# Changing a minibinder against a Halalkalicoccus dUTPase

The target was deoxyuridine 5'-triphosphate nucleotidohydrolase (dUTPase) from Halalkalicoccus.

Target sequence: MYRDGAYVSEHVRPTTHAQIQPNGVDLTLDAIFEPLEPGRITRNDTEIGKRQRVASAELDRKVPETYYLEPGGYVVRYDEVVEIPEGHVGFVYPRSSLMRNGCMLDTAVWDAGYEGRGEGLLEVHHDIELERGARIAQLVFAEADHEGTYEGTYQGENYETPRD

Starting binder sequence: SKEDEKNRKIIQELKEEARNKAKNDEEKLKIYVEIIEYAAKIGDDRLTVFFFLFIVIQLPGYKEVIDQLGDETKDARDRVIAANQ

A model of the two together, with the target as the first chain:
Amino acid sequence: MYRDGAYVSEHVRPTTHAQIQPNGVDLTLDAIFEPLEPGRITRNDTEIGKRQRVASAELDRKVPETYYLEPGGYVVRYDEVVEIPEGHVGFVYPRSSLMRNGCMLDTAVWDAGYEGRGEGLLEVHHDIELERGARIAQLVFAEADHEGTYEGTYQGENYETPRD
Amino acid sequence: SKEDEKNRKIIQELKEEARNKAKNDEEKLKIYVEIIEYAAKIGDDRLTVFFFLFIVIQLPGYKEVIDQLGDETKDARDRVIAANQ
């Protein structure tokens, strides 16, 4: 059973009222990265390739920072810290405004017990402007059985990353 | 307008040319300058400004052209700032 947005918002910080949707919580854009070098995934180990932060344009302190993206594959980092409660699994879907502008946002499964500022794959098929802080995704929780909780490499990721 | 629609189509064609056919940064820059010129013709201030900033980020080694483009896009920049308030 999928949980409502009020429940999901209890596990997402910070959260504004505008982010709370009937079936989940919108996540906002913090940073964008472009892969520079190949990664390596073996049967036993994972190496994430070098990546570079995509620069945003800052026109004025009163105008939000803006990313202008050409077609390509990017990794985005959400601004919110998400905690997946026990008895649940998390998924992140693009907001329809991304898809209507020729983009797709892909997710991995977010296991019960994960906590962090997560990342996703942004596929850009046509040039787009994205403001830092824009709502680009929606997080949903499903009730699910699980053995154990998340003990993966990314637990607690991105807490200490600069936000400027 | 019909002219604006024509110019937007040209802008799309120029973007594809820069991405797929330009041999080096110098050729890319020439095409990017054309994109700015067409964006200005149709009065698309956001495209003018944010594409200029995209050029600054992508091609930092072309300071003289970048400085000239900055001067040419100043009014568009001021209008974008004003509209965002």

All structures and effects here were computed, and none was checked by experiment.

## Step 1: L53M

Binder Leu53, in helix 3, became methionine. The leucine had no assignable partners, because the starting design could not be placed reliably on the target. Predicted binding improved greatly, and this variant became the working design.

Met53 lay against target Ala57, Leu59 and Tyr68. Methionine is hydrophobic like leucine but longer and unbranched, which may have let it settle among these three side chains.

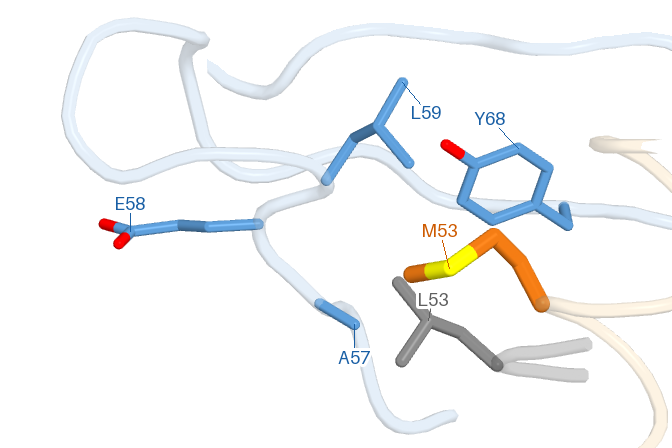
L53M is shown with the old side chain in gray, the new one in orange, and target Ala57, Glu58, Leu59 and Tyr68 in blue. In every panel, a dashed line is a polar contact in that particular model; the text goes by what most predictions agree on, which may be fewer bonds.

## Step 2: E5A and N84S

Binder Glu5 in helix 1 had no consistent target partner, and Asn84 in helix 4 only grazed target Val63. Replacing them with alanine and serine was predicted to be strongly deleterious, so both changes were dropped.

The variant had no dependable binding position. Such marginal contacts did not explain so large a loss.

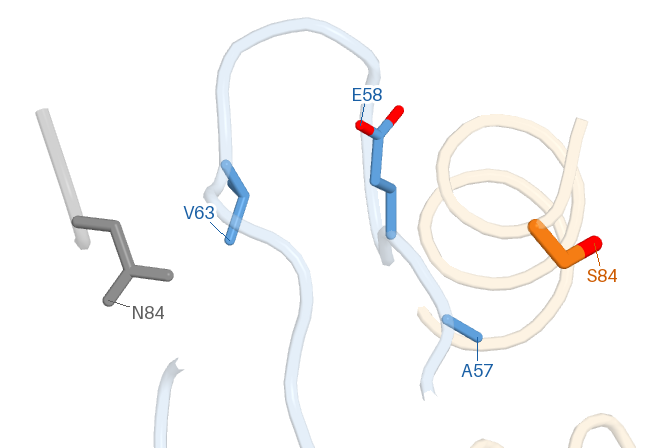
N84S is shown near target Ala57, Glu58 and Val63, with the variant laid onto the earlier design's pose.

## Step 3: Y32R and N84S

N84S was tried again, now with arginine replacing binder Tyr32, a helix 2 residue that hydrogen-bonded to target Glu70. Predicted binding fell sharply, and the working design stayed as it was.

No trustworthy complex emerged. Arginine beside a glutamate looks attractive on paper, but it may not have reproduced the placement of the rigid tyrosine ring. Its effect could not be separated from that of N84S.

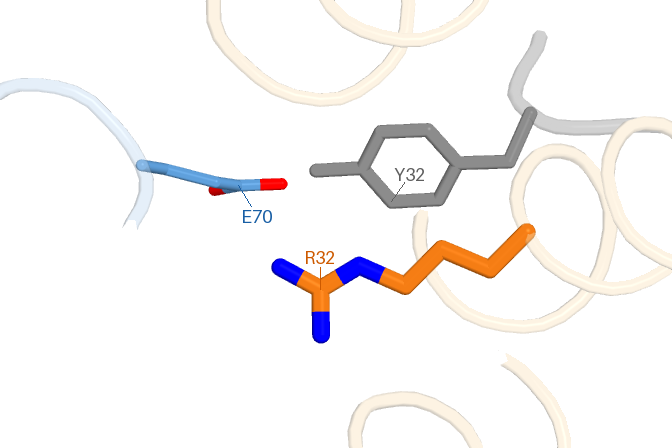
Y32R is shown with target Glu70.

## Step 4: A18S, F54K and N84S

Binder Phe54 in helix 3, which rested against target Tyr68 and Glu70, became lysine. Ala18 in helix 1, with no regular target contact, became serine, as did Asn84. The combination greatly reduced predicted binding and was discarded.

The binder's placement became uncertain. Losing an aromatic contact was one possible cause, and disturbing helix 1 was another, since serine favors helices less than alanine does.

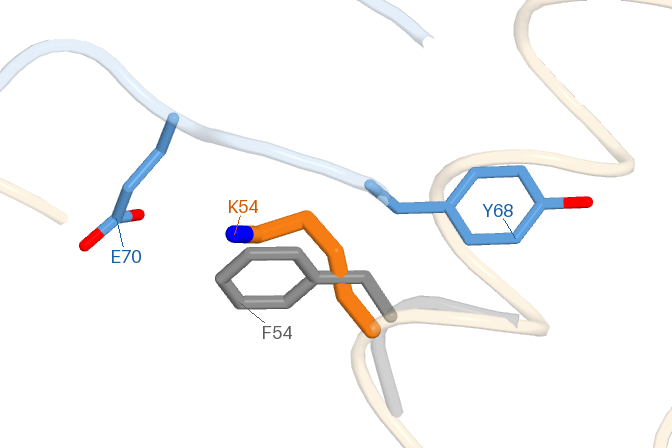
F54K is shown beside target Tyr68 and Glu70, with the variant superimposed on the earlier design's pose.

## Step 5: R19T, F50I and R77V

Each change replaced a binder residue at the interface. Arg19 touched target Pro71, Arg77 touched target Leu59, and Phe50 sat against target Tyr68, Asp127, Ile128 and Glu129. The set was predicted to be highly deleterious and was not kept.

New contacts could not be assigned. Threonine, isoleucine and valine are all smaller than the residues they replaced and branch close to the backbone, so lost reach and less stable helices were both plausible causes.

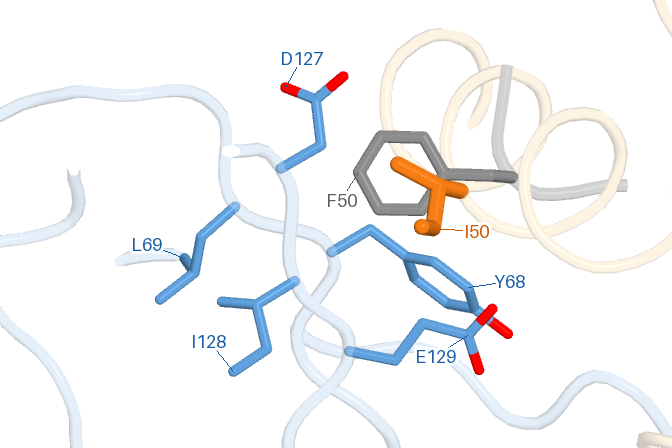
F50I is overlaid on the earlier design's pose, with target Tyr68, Leu69, Asp127, Ile128 and Glu129.

## Step 6: F54K, G70A and N84S

F54K and N84S returned, this time with G70A in helix 4. Binder Phe54 had touched target Tyr68 and Glu70, Asn84 had brushed target Val63, and Gly70 had no lasting partner. Predicted binding was greatly improved, and all three changes entered the working design.

Lys54 still lay along target Tyr68 and Glu70, and it added a hydrogen bond to the Tyr68 backbone and a salt bridge to Glu70. Lysine can do this because it has a hydrocarbon stem and a charged tip. Ser84 only skimmed target Val63, and Ala70 gained no partner.

This variant differed from that of step 4 only in having G70A instead of A18S, so the lysine's contacts were not the whole explanation. Ala70 may have stiffened helix 4, Ser18 may have been harmful, or both.

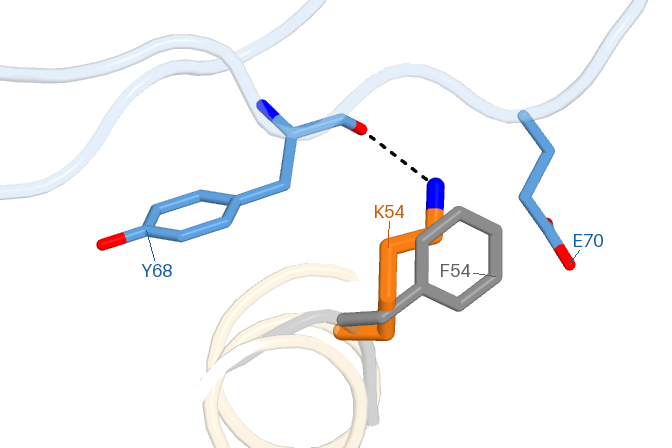
F54K is shown with target Tyr68 and Glu70.

## Step 7: F50W, M53D and I57V

These changes ran along one face of binder helix 3. Phe50 contacted target Tyr68, Leu69 and Asp127 through Glu129; Met53 met target Leu59 and Tyr68; and Ile57 met target Ala55, Ala57 and Tyr68. A large reduction in predicted binding followed, and the variant was set aside.

It had no well-defined position on the target. Aspartate probably suited the hydrophobic patch poorly, while tryptophan may have been too bulky and valine too short.

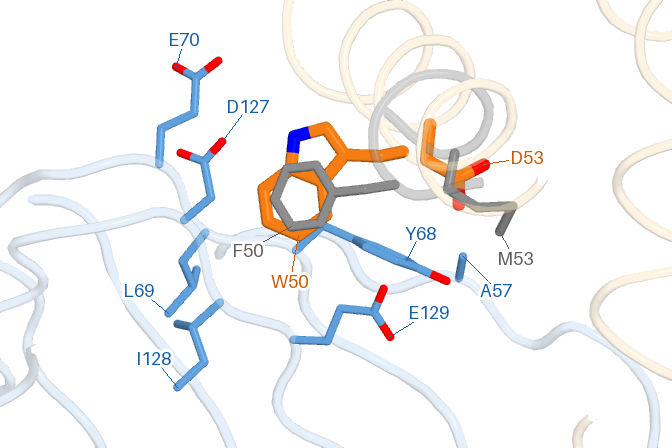
F50W and M53D are shown with target residues including Ala57, Tyr68, Leu69 and Ile128.

## Step 8: Y32H, F50Y and M53K

Binder Tyr32, which touched and hydrogen-bonded to target Glu70, became histidine. Phe50 and Met53, both in contact with target Tyr68, became tyrosine and lysine. Together they were predicted to be severely deleterious, and none was retained.

Again the complex could not be modelled with confidence. Burying a new hydroxyl and a charge is costly unless they find polar partners, and the shorter histidine may have missed target Glu70.

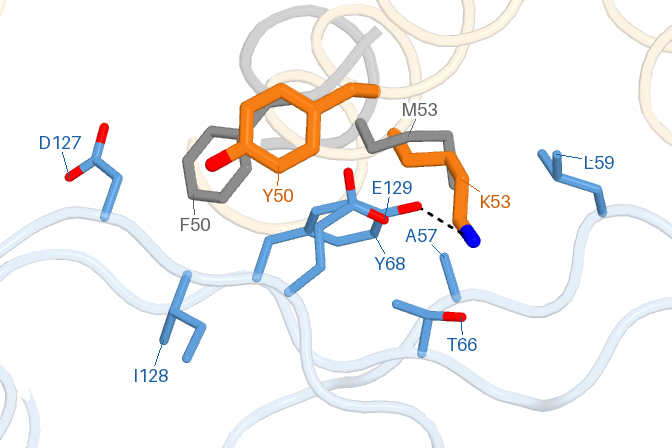
F50Y and M53K are shown with target residues including Leu59, Thr66, Tyr68 and Asp127.

## Step 9: E37K and Q58D

Binder Glu37 in helix 2 became lysine, and Gln58 in helix 3 became aspartate. Neither had engaged the target consistently. Predicted binding improved, and the pair joined the working design.

Lys37 found no target partner, while Asp58 sat near target Glu70, a pairing of negative charges that would normally repel. The contacts therefore did not account for the gain. An altered charge balance within the binder was one possibility.

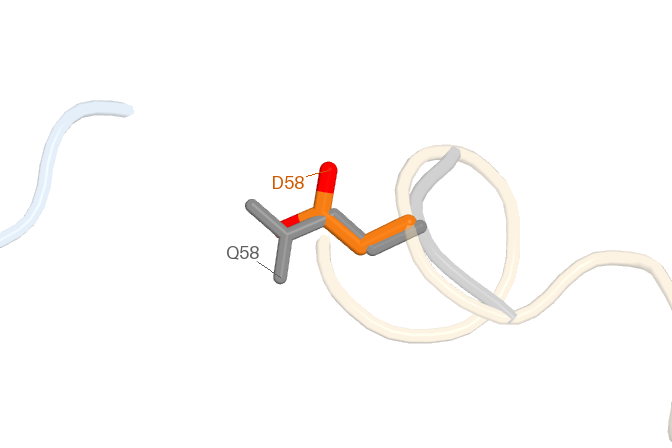
Q58D is shown, with no target residue close enough to be drawn.

## Step 10: N20K

Lysine replaced binder Asn20, a helix 1 residue without a persistent target contact. The change was predicted to be neutral and was not adopted.

Lys20 was no more involved than the asparagine, so its added charge presumably had nothing on the target to act on.

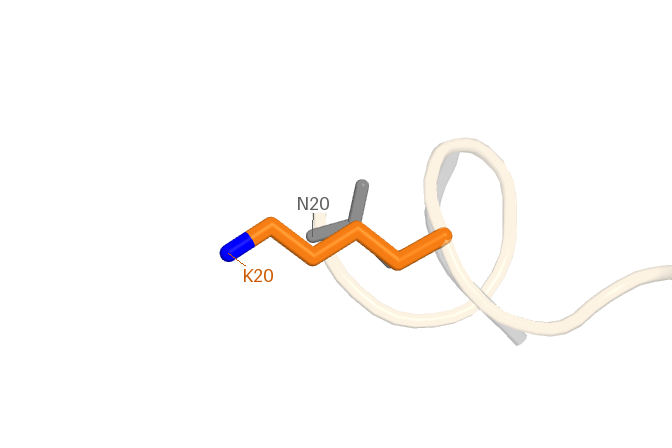
N20K is shown, with no target residue near enough to include.

## Step 11: A40R and Y62N

Binder Ala40 in helix 2 became arginine, and Tyr62 in a loop became asparagine. Both had lacked regular partners on the target. Predicted binding was essentially unchanged, so the working design stood.

Neither new residue engaged the target. Binder Asp58 no longer sat close to target Glu70, and the absence of a benefit suggested that this repulsion had cost little.

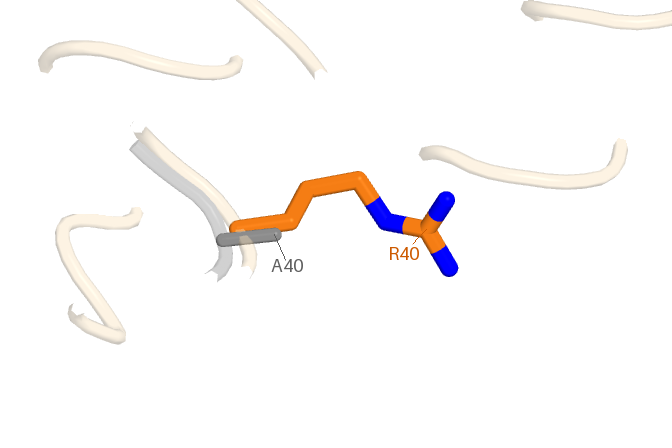
A40R is shown, with the target too distant to be drawn.

## Step 12: D67E

Binder Asp67 in helix 4, which had no stable contact with the target, was lengthened by one methylene to glutamate. Predicted binding dropped steeply, and the change was rejected.

Glu67 did not engage the target either, but contacts farther along the helix were rearranged. Binder Arg77, Val80 and Ile81 all lost target Leu59. Arg79 and Ala83 met it instead, and Arg79 formed a salt bridge with target Asp60. This suggested that helix 4 had turned or shifted, and that the new salt bridge did not repay the lost packing.

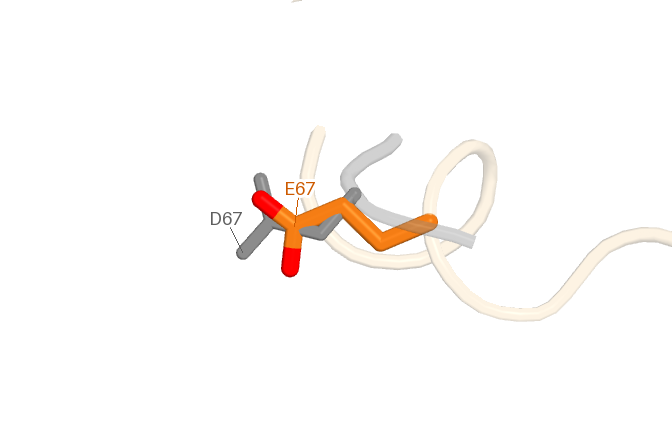
D67E is shown, with no target residue within drawing range.

## Step 13: V33I

Binder Val33 in helix 2, which had no regular target partner, became isoleucine. Predicted binding stayed about level, and valine was kept.

Ile33 also stayed out of the interface, and the binder apparently accommodated the extra carbon.

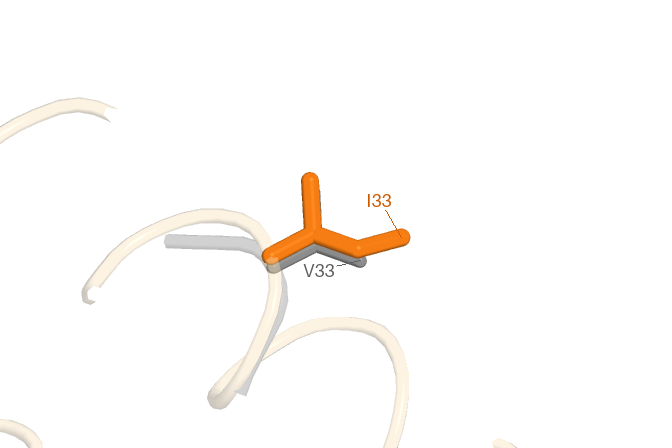
V33I is shown, with no target residue nearby to draw.

## Step 14: K21Y

Tyrosine took the place of binder Lys21, a helix 1 residue with no sustained target contact. The prediction was neutral, and the change was left out.

Tyr21 picked up no partner. An aromatic ring probably offered little without a target surface to lie against.

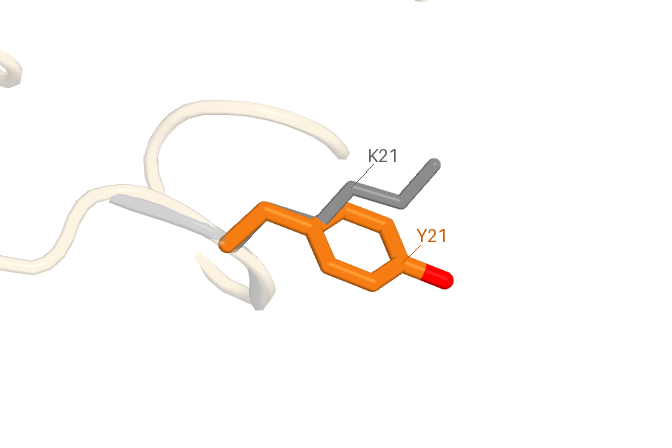
K21Y is shown, with no target residue close enough to appear.

## Step 15: K2S, E5A and T73I

These changes fell on binder Lys2 and Glu5 in helix 1 and Thr73 in helix 4, none of which held a target contact. They left predicted binding much the same and were not carried forward.

Ser2, Ala5 and Ile73 likewise formed no lasting contacts, consistent with tolerant positions outside the interface.

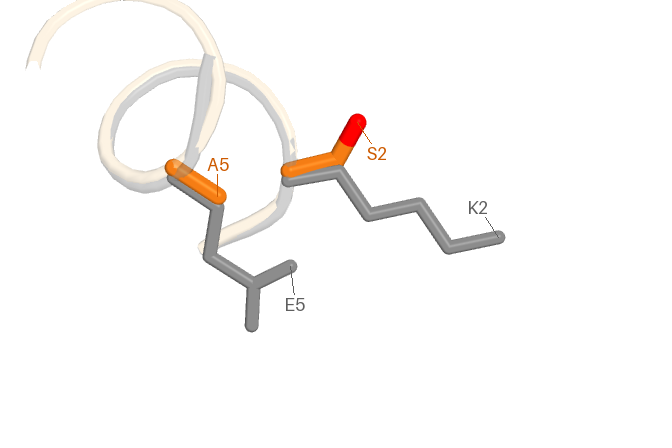
K2S and E5A are shown, with no target residue in range.

## Step 16: E5A

Binder Glu5, still without a target partner, was changed to alanine on its own. Predicted binding was effectively unchanged, and the working design kept its glutamate.

Ala5 did not engage the target. The loss in step 2 may therefore have come from N84S, from the pairing, or from a more fragile design at that stage.

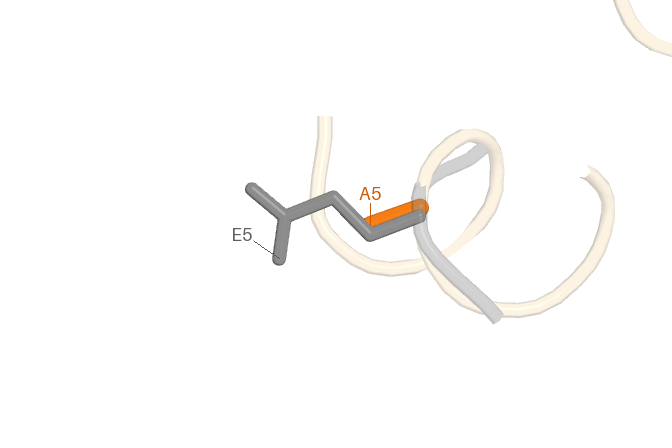
E5A is shown, with no target residue near enough to draw.

## Step 17: R46Y, F50I and M53H

In binder helix 3, Arg46 formed a salt bridge with target Glu129, Phe50 lay against the patch around target Tyr68 and Ile128, and Met53 touched target Leu59 and Tyr68. Changing them to tyrosine, isoleucine and histidine reduced predicted binding heavily, and the variant was dropped.

No reliable arrangement of the two proteins remained. The likely causes were the lost positive charge, the missing ring at position 50 and a more polar residue at 53, in unknown proportions.

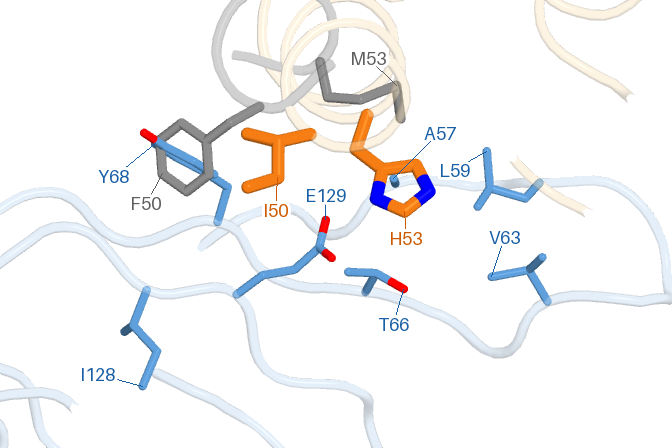
F50I and M53H are shown with target residues including Leu59, Tyr68, Ile128 and Glu129.

## The final design and what the predictions favor

The best design was the one from step 9, carrying E37K, L53M, F54K, Q58D, G70A and N84S. Its predicted binding was greatly improved over the start, and its interface was modelled with confidence.

Final binder sequence: SKEDEKNRKIIQELKEEARNKAKNDEEKLKIYVEIIKYAAKIGDDRLTVFFFMKIVIDLPGYKEVIDQLADETKDARDRVIAASQ

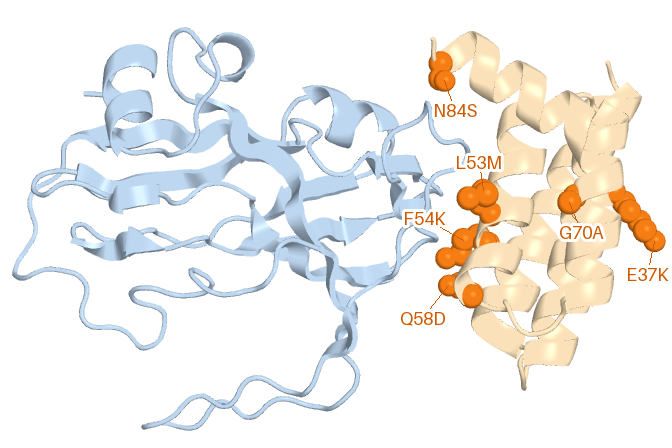
The whole final complex is shown with the target in pale blue, the binder in pale orange, and the side chains that differ from the start as orange spheres.

The predictions favored a hydrophobic face on binder helix 3, made of Val49, Phe50, Met53 and Ile57, covering the region around target Leu59 and Tyr68. Methionine at 53 had the clearest support, as the only change that helped when made alone. Every variant replacing Phe50 fared much worse, although each carried other changes too. On binder helix 4, Arg77, Val80 and Ile81 gave further cover to target Leu59.

Polar partners surrounded that center. Binder Lys54 and Tyr32 engaged target Glu70, while Lys15 and Arg46 formed salt bridges with target Asp127 and Glu129, respectively. At the edges, binder Arg19 touched target Pro71, and Gln85 touched target Lys62.

For this site, the predictions favor keeping phenylalanine at 50, methionine at 53 and tyrosine at 32, with long, positively charged side chains facing the target's acidic rim. They argue against combinations that put charged or polar residues at 53 or shorten the contacting side chains. Many positions outside the interface were tolerant, but even a conservative change there, such as D67E, deserves caution if it disturbs how helix 4 meets target Leu59.